Mutating a nanobody against a bacterial SEA domain-containing protein

The target is a protein from the Patescibacteria group, annotated as containing a SEA domain, and the sequence used here may be only one domain of it. Its binding site is built from helices and loops and mixes aromatic, aliphatic and polar side chains.

Target sequence: MNMTKLLKQGDFFKSSDLSLAVTISLWFPLDLIDKTNPKRAEFIFKREQGLDELVESYWSGKLRIEPKQFTSQMRIIKSRLYEN

The binder is a nanobody of 118 residues, with three binding loops, CDR1, CDR2 and CDR3, on a framework.

Starting sequence: QVQLVESGGGLVQAGGSLRLSCAASRSISNFLIMGWYRQAPGKQRELVADIIGEDNTRYADSVKGRFTIARDNAKNTAYLQMNSLKPEDTAVYYCNALPPLRRGERLWGQGTQVTVSS

Co-folded model of the target and the binder:
Amino acid sequence: MNMTKLLKQGDFFKSSDLSLAVTISLWFPLDLIDKTNPKRAEFIFKREQGLDELVESYWSGKLRIEPKQFTSQMRIIKSRLYEN
Amino acid sequence: QVQLVESGGGLVQAGGSLRLSCAASRSISNFLIMGWYRQAPGKQRELVADIIGEDNTRYADSVKGRFTIARDNAKNTAYLQMNSLKPEDTAVYYCNALPPLRRGERLWGQGTQVTVSS
């Protein structure tokens, strides 16, 4: 059984939207926070199956997330964003 | 650790129906994805159907109108209803799930054989 074939894509999704990045990070690893522009961090994720559909569901208003899970993850992502 | 166990496969004549079940050993209520892939001998594994979130369903073109995917969070189970089966549907069918990262990595079942005789 070939369990690993679904993970070979090197394509990336990037966004400076904190709430979207927190949402994606509940299911997909945050690969990198690009702070090259100090006024606008970019959150970078490797594209995997389901990520683009999650992003579409987020923008279309169809995604549901338990509020404490979201706020807890927000704290984690903000901690990574502001660390030196 | 969450495990996925498929059931419901077997031998069926063309035109027949089968219902596959994928039971998870723990709650699936916060899983983003539940789905089914299949692999025939000598071919690459392909998506058959998945549900993203509560109701965002996708189907391979070759199964649209014949297969229906559903998830039942109360039973921790996803279902694939397969109607009007064709010999071309013969494959090993694998359940696939994406839990939240804090609960683990993407999960695969062991597979269940579906054989459609003409």

All structures and binding outcomes here are computed predictions, not measurements. Residues are numbered sequentially along each chain, without an antibody numbering scheme. Each round mutates the best binder so far, called the incumbent, and is judged against it.

At the start, the binder's Leu32, Leu98 and Leu101 lie against a hydrophobic patch around the target's Trp27 and Phe28. On the polar side, the binder's Tyr37 and Arg106 hydrogen-bond to target Gln49, while its Ile52 and Arg58 meet target Glu53.

Round 1 models Ile52Tyr in CDR2, which appears to impair binding. The isoleucine rests against the target's Glu53, whereas the tyrosine variant cannot be placed reliably on the target. A long aromatic side chain may need more room than this position offers.

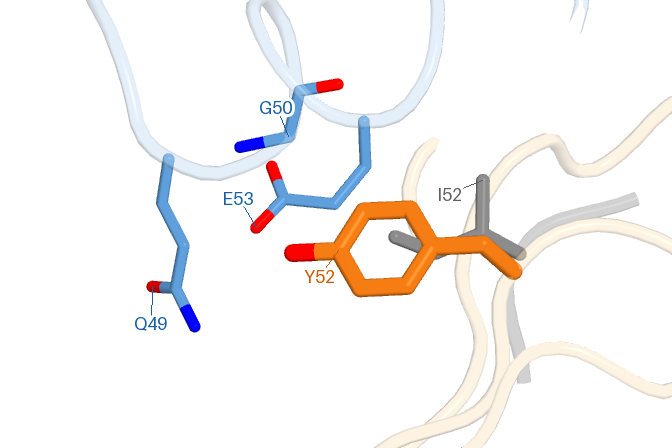
Ile52Tyr near target Gln49, Gly50 and Glu53, with the old side chain in gray, the new one in orange and target residues in blue. Dashes in these pictures mark polar contacts in a single prediction; the description keeps to bonds found in a majority of the models.

Round 2 combines Leu32Ile, Leu98Val and Arg106Lys, and the predicted binding outlook is strongly negative. In the incumbent, Leu32 covers target Trp27, Phe28 and Leu54, Leu98 touches target Phe28, and Arg106 bonds to the backbone of target Gln49. The variant has no dependable binding mode. Each exchange looks conservative, but branching nearer the backbone changes a side chain's reach, and lysine offers fewer hydrogen bonds than arginine. Their separate effects are unknown.

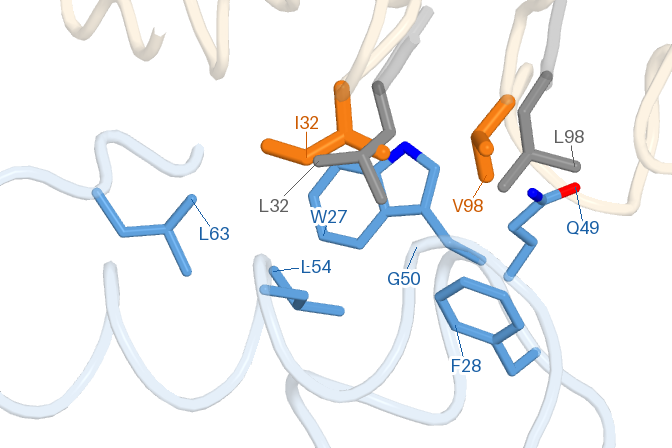
Leu32Ile and Leu98Val beside target Trp27, Phe28 and Leu54.

Round 3 evaluates Ile52Val, and the result is a tighter predicted binder than the incumbent. Valine keeps the contact with target Glu53 using one carbon fewer. Nearby, the binder's Asn56 gains a hydrogen bond to the backbone of that glutamate, although its Tyr37 stops packing against target Gln49. The smaller side chain may let CDR2 settle closer. Val52 is carried forward.

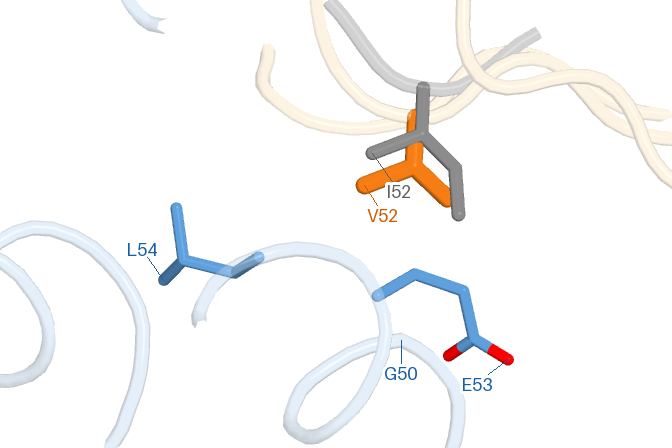
Ile52Val beside target Gly50, Glu53 and Leu54.

In round 4, the Asn30Asp variant's modeled grip on the target is tighter than before. Both versions of this CDR1 residue bond to target Trp27 through their backbone, so the new charge has no evident partner. The binder's Tyr37 regains its packing and its Asn56 loses the bond just formed. These contacts do not explain the gain, but Asp30 joins the incumbent.

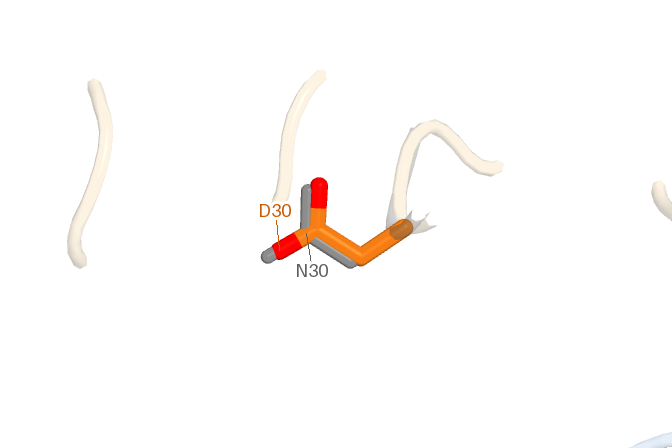
Asn30Asp, with no target residue close enough to be drawn.

With Asp30Val, Phe31Leu and Leu101Arg in round 5, the predicted association deteriorates sharply, and no reliable complex emerges. The binder's Phe31 only grazes target Trp27, but its Leu101 lies across target Trp27, Phe28 and Pro29 and forms a backbone bond with target Leu26. Putting a charge on that hydrophobic surface is a plausible cost, though the CDR1 mutations may contribute.

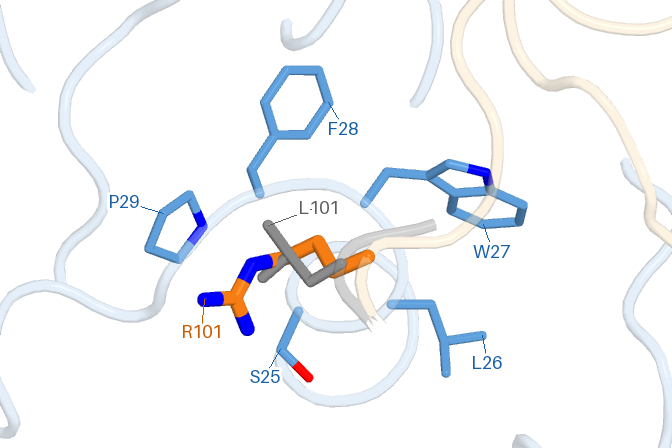
Leu101Arg beside the target stretch from Ser25 to Pro29.

In round 6, Asp30Tyr, Pro99Tyr and Arg102Tyr leave the binder's computed hold much looser. The incumbent's Asp30 bonds to target Trp27, its Pro99 brushes the same residue, and its Arg102 hydrogen-bonds to target Gln69. The variant's position on the target is uncertain. The bulky rings and the loss of a loop-stiffening proline could each disturb the fit.

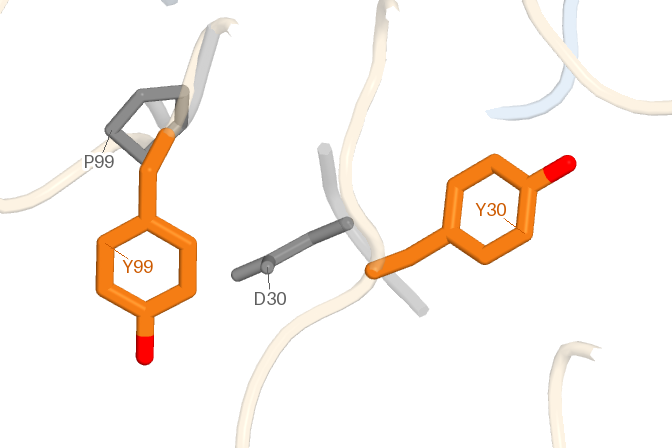
Asp30Tyr and Pro99Tyr, laid onto the earlier design's pose, with no target residue close enough to be drawn.

Round 7 models Leu98Phe, Leu101Gly and Arg103Gly in CDR3, and together they appear to enhance binding. Where Leu98 touches only target Phe28, Phe98 packs against both that ring and target Trp27, and its backbone bonds to the tryptophan. Gly101 gives up the leucine's packing but keeps the backbone bond to target Leu26. Position 103 has no lasting contact before or after.

The binder also shifts. Its Ile28 meets target Glu66, and its Ser29 bonds to target Gln69 and the Glu66 backbone, while its Tyr37 leaves target Gln49 and its Asp30 loses the bond to target Trp27. Aromatic packing and a more flexible loop may both help, but neither is tested alone. All three mutations are kept.

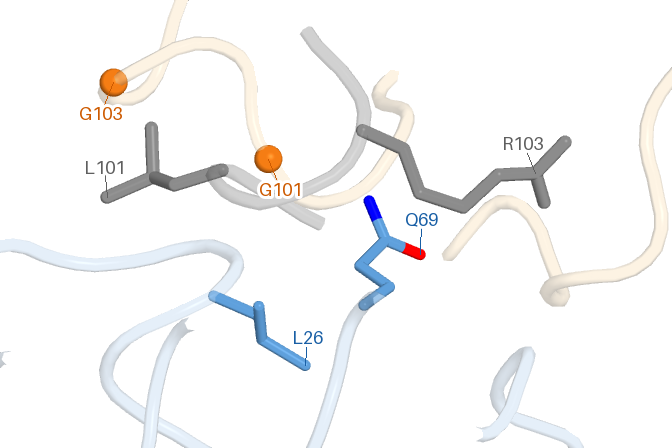
Leu101Gly and Arg103Gly near target Leu26 and Gln69, with the old binder laid onto the new pose.

Round 8 brings Asp30Ser, Leu32Thr and Phe98Glu, whose predicted outlook is strongly negative. In the shifted incumbent, Asp30 forms a salt bridge and hydrogen bonds with target Arg64, while Leu32 and Phe98 cover target Trp27 and Phe28. The mutations remove the bridging charge and set polar groups against the rings, which may be why no convincing complex forms.

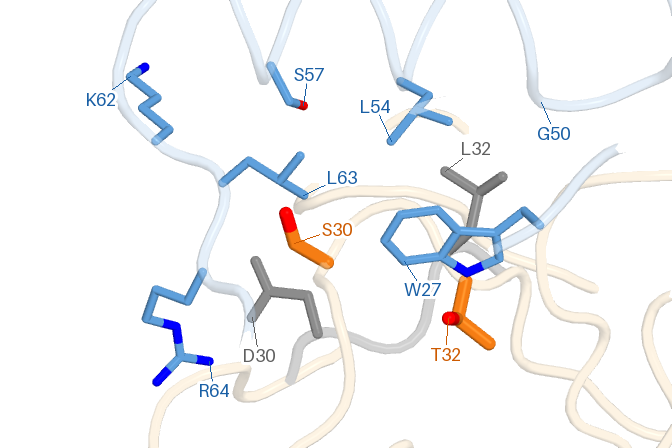
Asp30Ser and Leu32Thr near target Trp27, Leu54 and Arg64, with the variant laid onto the earlier design's pose.

Round 9 evaluates Val52Ile, giving a far looser predicted binder than the incumbent. Valine now touches target Gln49 and Glu53, whereas isoleucine touches only Glu53. The binder's Arg58 and Gly104 gain contacts, but its Ile28 and Ser29 lose theirs with target Glu66 and Gln69. As in round 3, valine is favored, which suggests a space so snug that one extra carbon affects distant contacts.

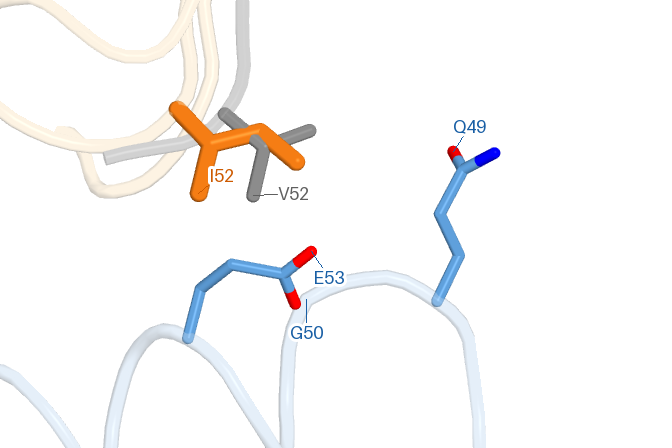
Val52Ile beside target Gln49, Gly50 and Glu53.

In round 10, the Ser29Phe variant's computed grip is looser than before. Serine's hydrogen bonds to target Glu66 and Gln69 give way to a ring that merely skims target Arg64. The binder's Asp30 also loses touch with target Leu63, and its Pro100 loses contacts with target Leu26 and Gln69. Here the ring seems to offer little in return for the bonds it removes.

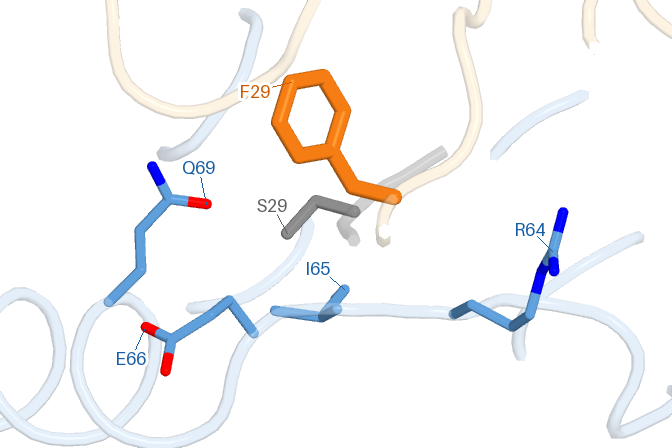
Ser29Phe near target Arg64, Ile65, Glu66 and Gln69.

With Ser29Phe, Met34Ile and Gly53Leu in round 11, the modeled association improves. Phe29 again forfeits the serine's bonds, but now packs against target Arg64 and Ile65. Leu53 adds a contact with target Glu53 where glycine had none, and position 34 stays clear of the target. The binder's Asp30 and Gly104 gain backbone bonds to target Trp27, and its Arg58 meets target Gln49. In exchange, Ile28 leaves target Glu66, and Asp30 loses some contact with target Leu63 and Arg64.

Since Ser29Phe alone is unfavorable, one or both companion mutations must account for the difference, perhaps by seating the binder so that the ring can pack. This variant becomes the incumbent.

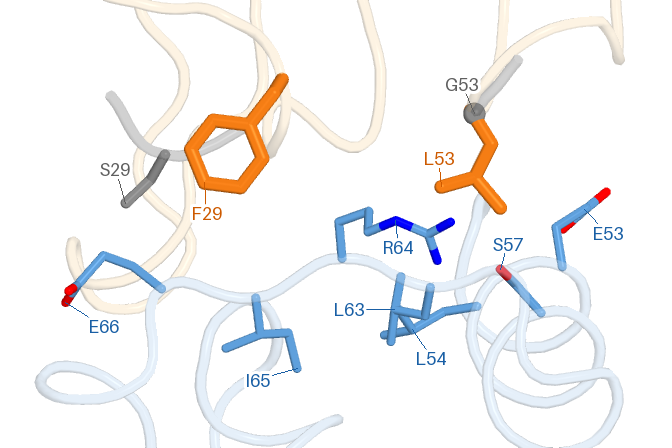
Ser29Phe and Gly53Leu near target Glu53, Arg64 and Ile65, with the old binder laid onto the new pose.

In round 12, Phe29Ser leaves the predicted hold looser than the incumbent's. The packing on target Arg64 and Ile65 disappears, and serine does not recover its former bonds. The binder's Asp30 and Asn56 also lose hydrogen bonds, to target Trp27 and Glu53 respectively. The preferred residue at position 29 thus depends on the rest of the binder.

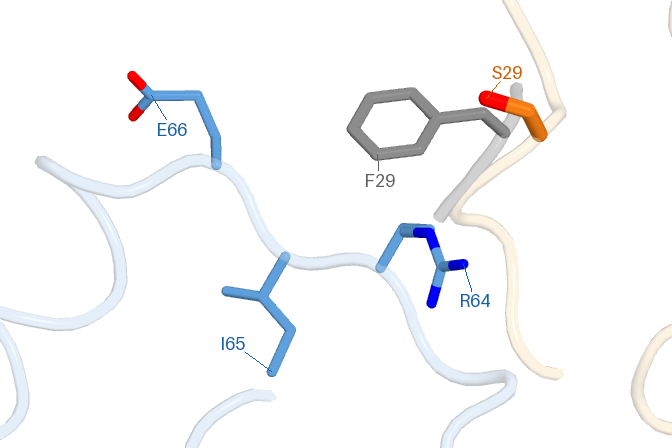
Phe29Ser near target Arg64, Ile65 and Glu66.

Round 13 models Leu32Trp, which appears to impair binding severely. Leucine nestles among target Trp27, Phe28, Gly50 and Leu54, while the tryptophan variant finds no trustworthy placement. Both side chains are hydrophobic, so the likely problem is that the large double ring does not fit this enclosed space.

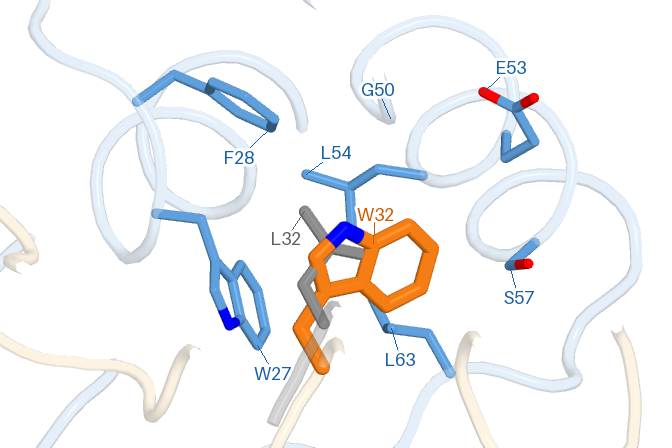
Leu32Trp among target Trp27, Phe28, Gly50 and Leu54.

Round 14 combines Phe29Leu, Phe98Asn and Pro100Gly, and the computed outlook is strongly negative. The mutations shrink the contact with target Arg64 and Ile65, replace the ring against target Trp27 and Phe28 with an amide, and remove a proline that rests on target Leu26, Trp27 and Gln69. No reliable complex results, probably because so much nonpolar surface is lost at once.

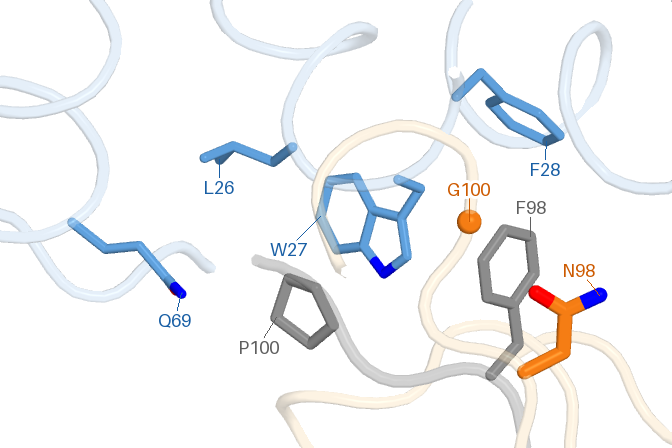
Pro100Gly and Phe98Asn near target Leu26, Trp27, Phe28 and Gln69, with the variant laid onto the earlier design's pose.

Round 15 evaluates Val52Ser, Phe98Ile and Gly104Ile, yielding a far looser predicted binder whose placement is uncertain. Serine would offer less packing than valine against target Gln49, Gly50 and Glu53, and isoleucine lacks the flat face that Phe98 presents to the target's rings. A branched side chain at 104 might also hinder glycine's backbone bond to target Trp27. The round cannot separate these possibilities.

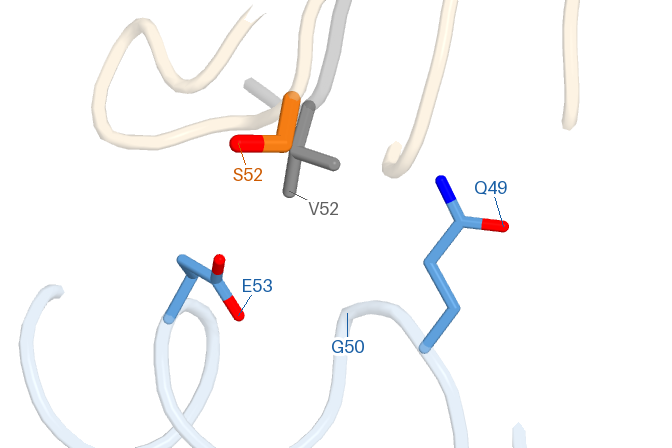
Val52Ser beside target Gln49, Gly50 and Glu53.

In round 16, the modeled grip of the Asp50Asn, Leu53Lys and Asn56Arg variant is much looser than before. Position 50 loses its hydrogen bond to target Gln49, and position 53 moves from target Glu53 to target Leu63. Arg56 still touches target Glu53 but trades the asparagine's hydrogen bond for a salt bridge with target Glu56. Although the binder's Phe98 gains a backbone bond, its Phe29, Asp30 and Ile33 all lose contacts. Adding positive charge opposite an acidic helix evidently does not make up for the disturbed fit.

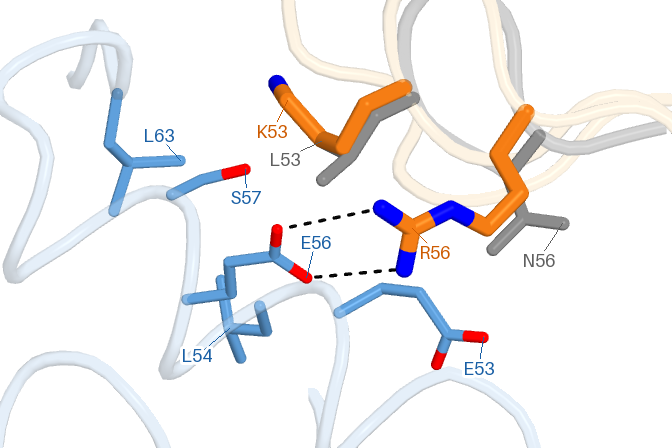
Leu53Lys and Asn56Arg near target Glu53, Glu56 and Leu63.

With Arg58Lys, Pro100Phe and Gly103Tyr in round 17, the predicted association deteriorates greatly, leaving no dependable binding mode. The incumbent's Arg58 hydrogen-bonds to target Gln49, its Pro100 fits against target Leu26, Trp27 and Gln69, and its Gly103 lightly touches target Trp27 and Pro29. Two new rings may crowd CDR3, and lysine may not reproduce the arginine's bond.

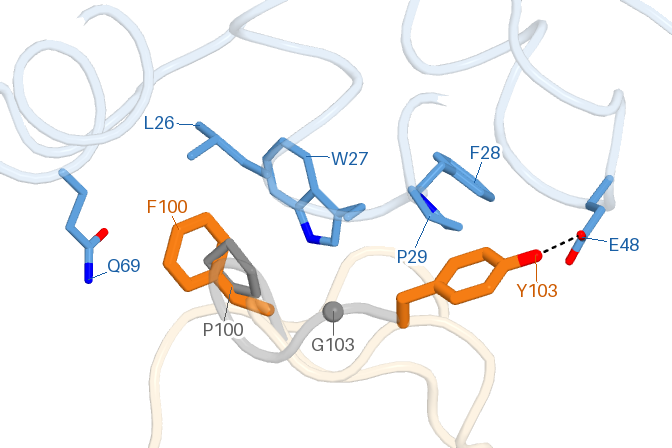
Pro100Phe and Gly103Tyr near target Leu26, Trp27, Pro29 and Gln69.

In round 18, Phe29Leu leaves the computed hold looser. Leucine keeps no steady contact where phenylalanine lies against target Arg64 and Ile65. The binder's Val52 also loses contact with target Gln49, and its Asn56 loses the bond to target Glu53. Hydrophobicity alone seems insufficient, and the ring's reach or flatness probably matters.

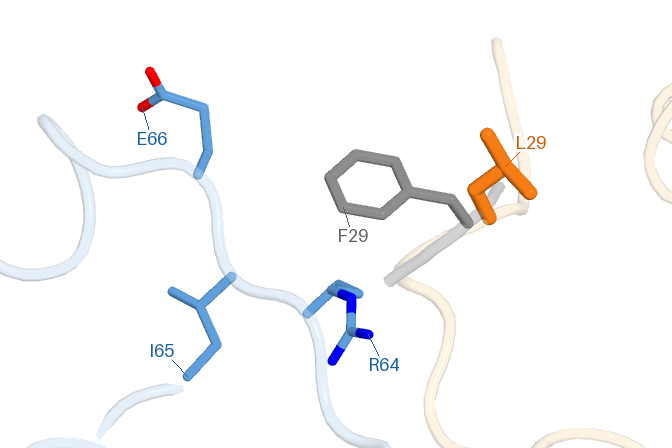
Phe29Leu near target Arg64, Ile65 and Glu66.

The best design overall is the one from round 11, which carries Ser29Phe, Asn30Asp, Met34Ile, Ile52Val, Gly53Leu, Leu98Phe, Leu101Gly and Arg103Gly. It is predicted to bind far better than the starting nanobody, and its interface is modeled with confidence.

Final sequence: QVQLVESGGGLVQAGGSLRLSCAASRSIFDFLIIGWYRQAPGKQRELVADIVLEDNTRYADSVKGRFTIARDNAKNTAYLQMNSLKPEDTAVYYCNAFPPGRGGERLWGQGTQVTVSS

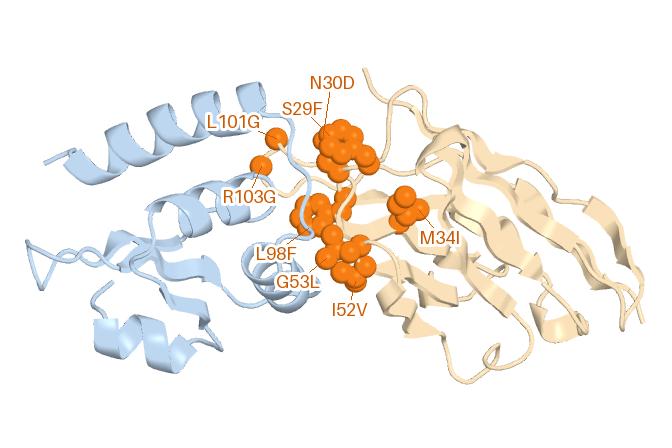
The final complex, with the target in pale blue, the binder in pale orange and side chains that differ from the start as orange spheres.

The predictions favor a binder that covers the target's Trp27 and Phe28 with well-fitted nonpolar side chains: leucine at 32, phenylalanine at 98, and proline at 100 alongside. Backbone hydrogen bonds from the binder's Asp30, Gly101 and Gly104 to target Trp27 and Leu26 complete this patch. Against target Gln49 and Glu53, they favor a compact valine at 52, with packing from the binder's Ile33 and Leu53 and hydrogen bonds from its Asp50, Asn56 and Arg58. Phenylalanine at 29 is preferred against target Arg64 and Ile65, but only in the design that also carries Ile34 and Leu53.

The clearest things to avoid are tryptophan at 32, anything larger than valine at 52, and serine or leucine at 29 in that final setting. The predictions also disfavor polar residues at 32 and 98, extra rings at 99 to 103 and added positive charge in CDR2, although that evidence comes only from combined mutations.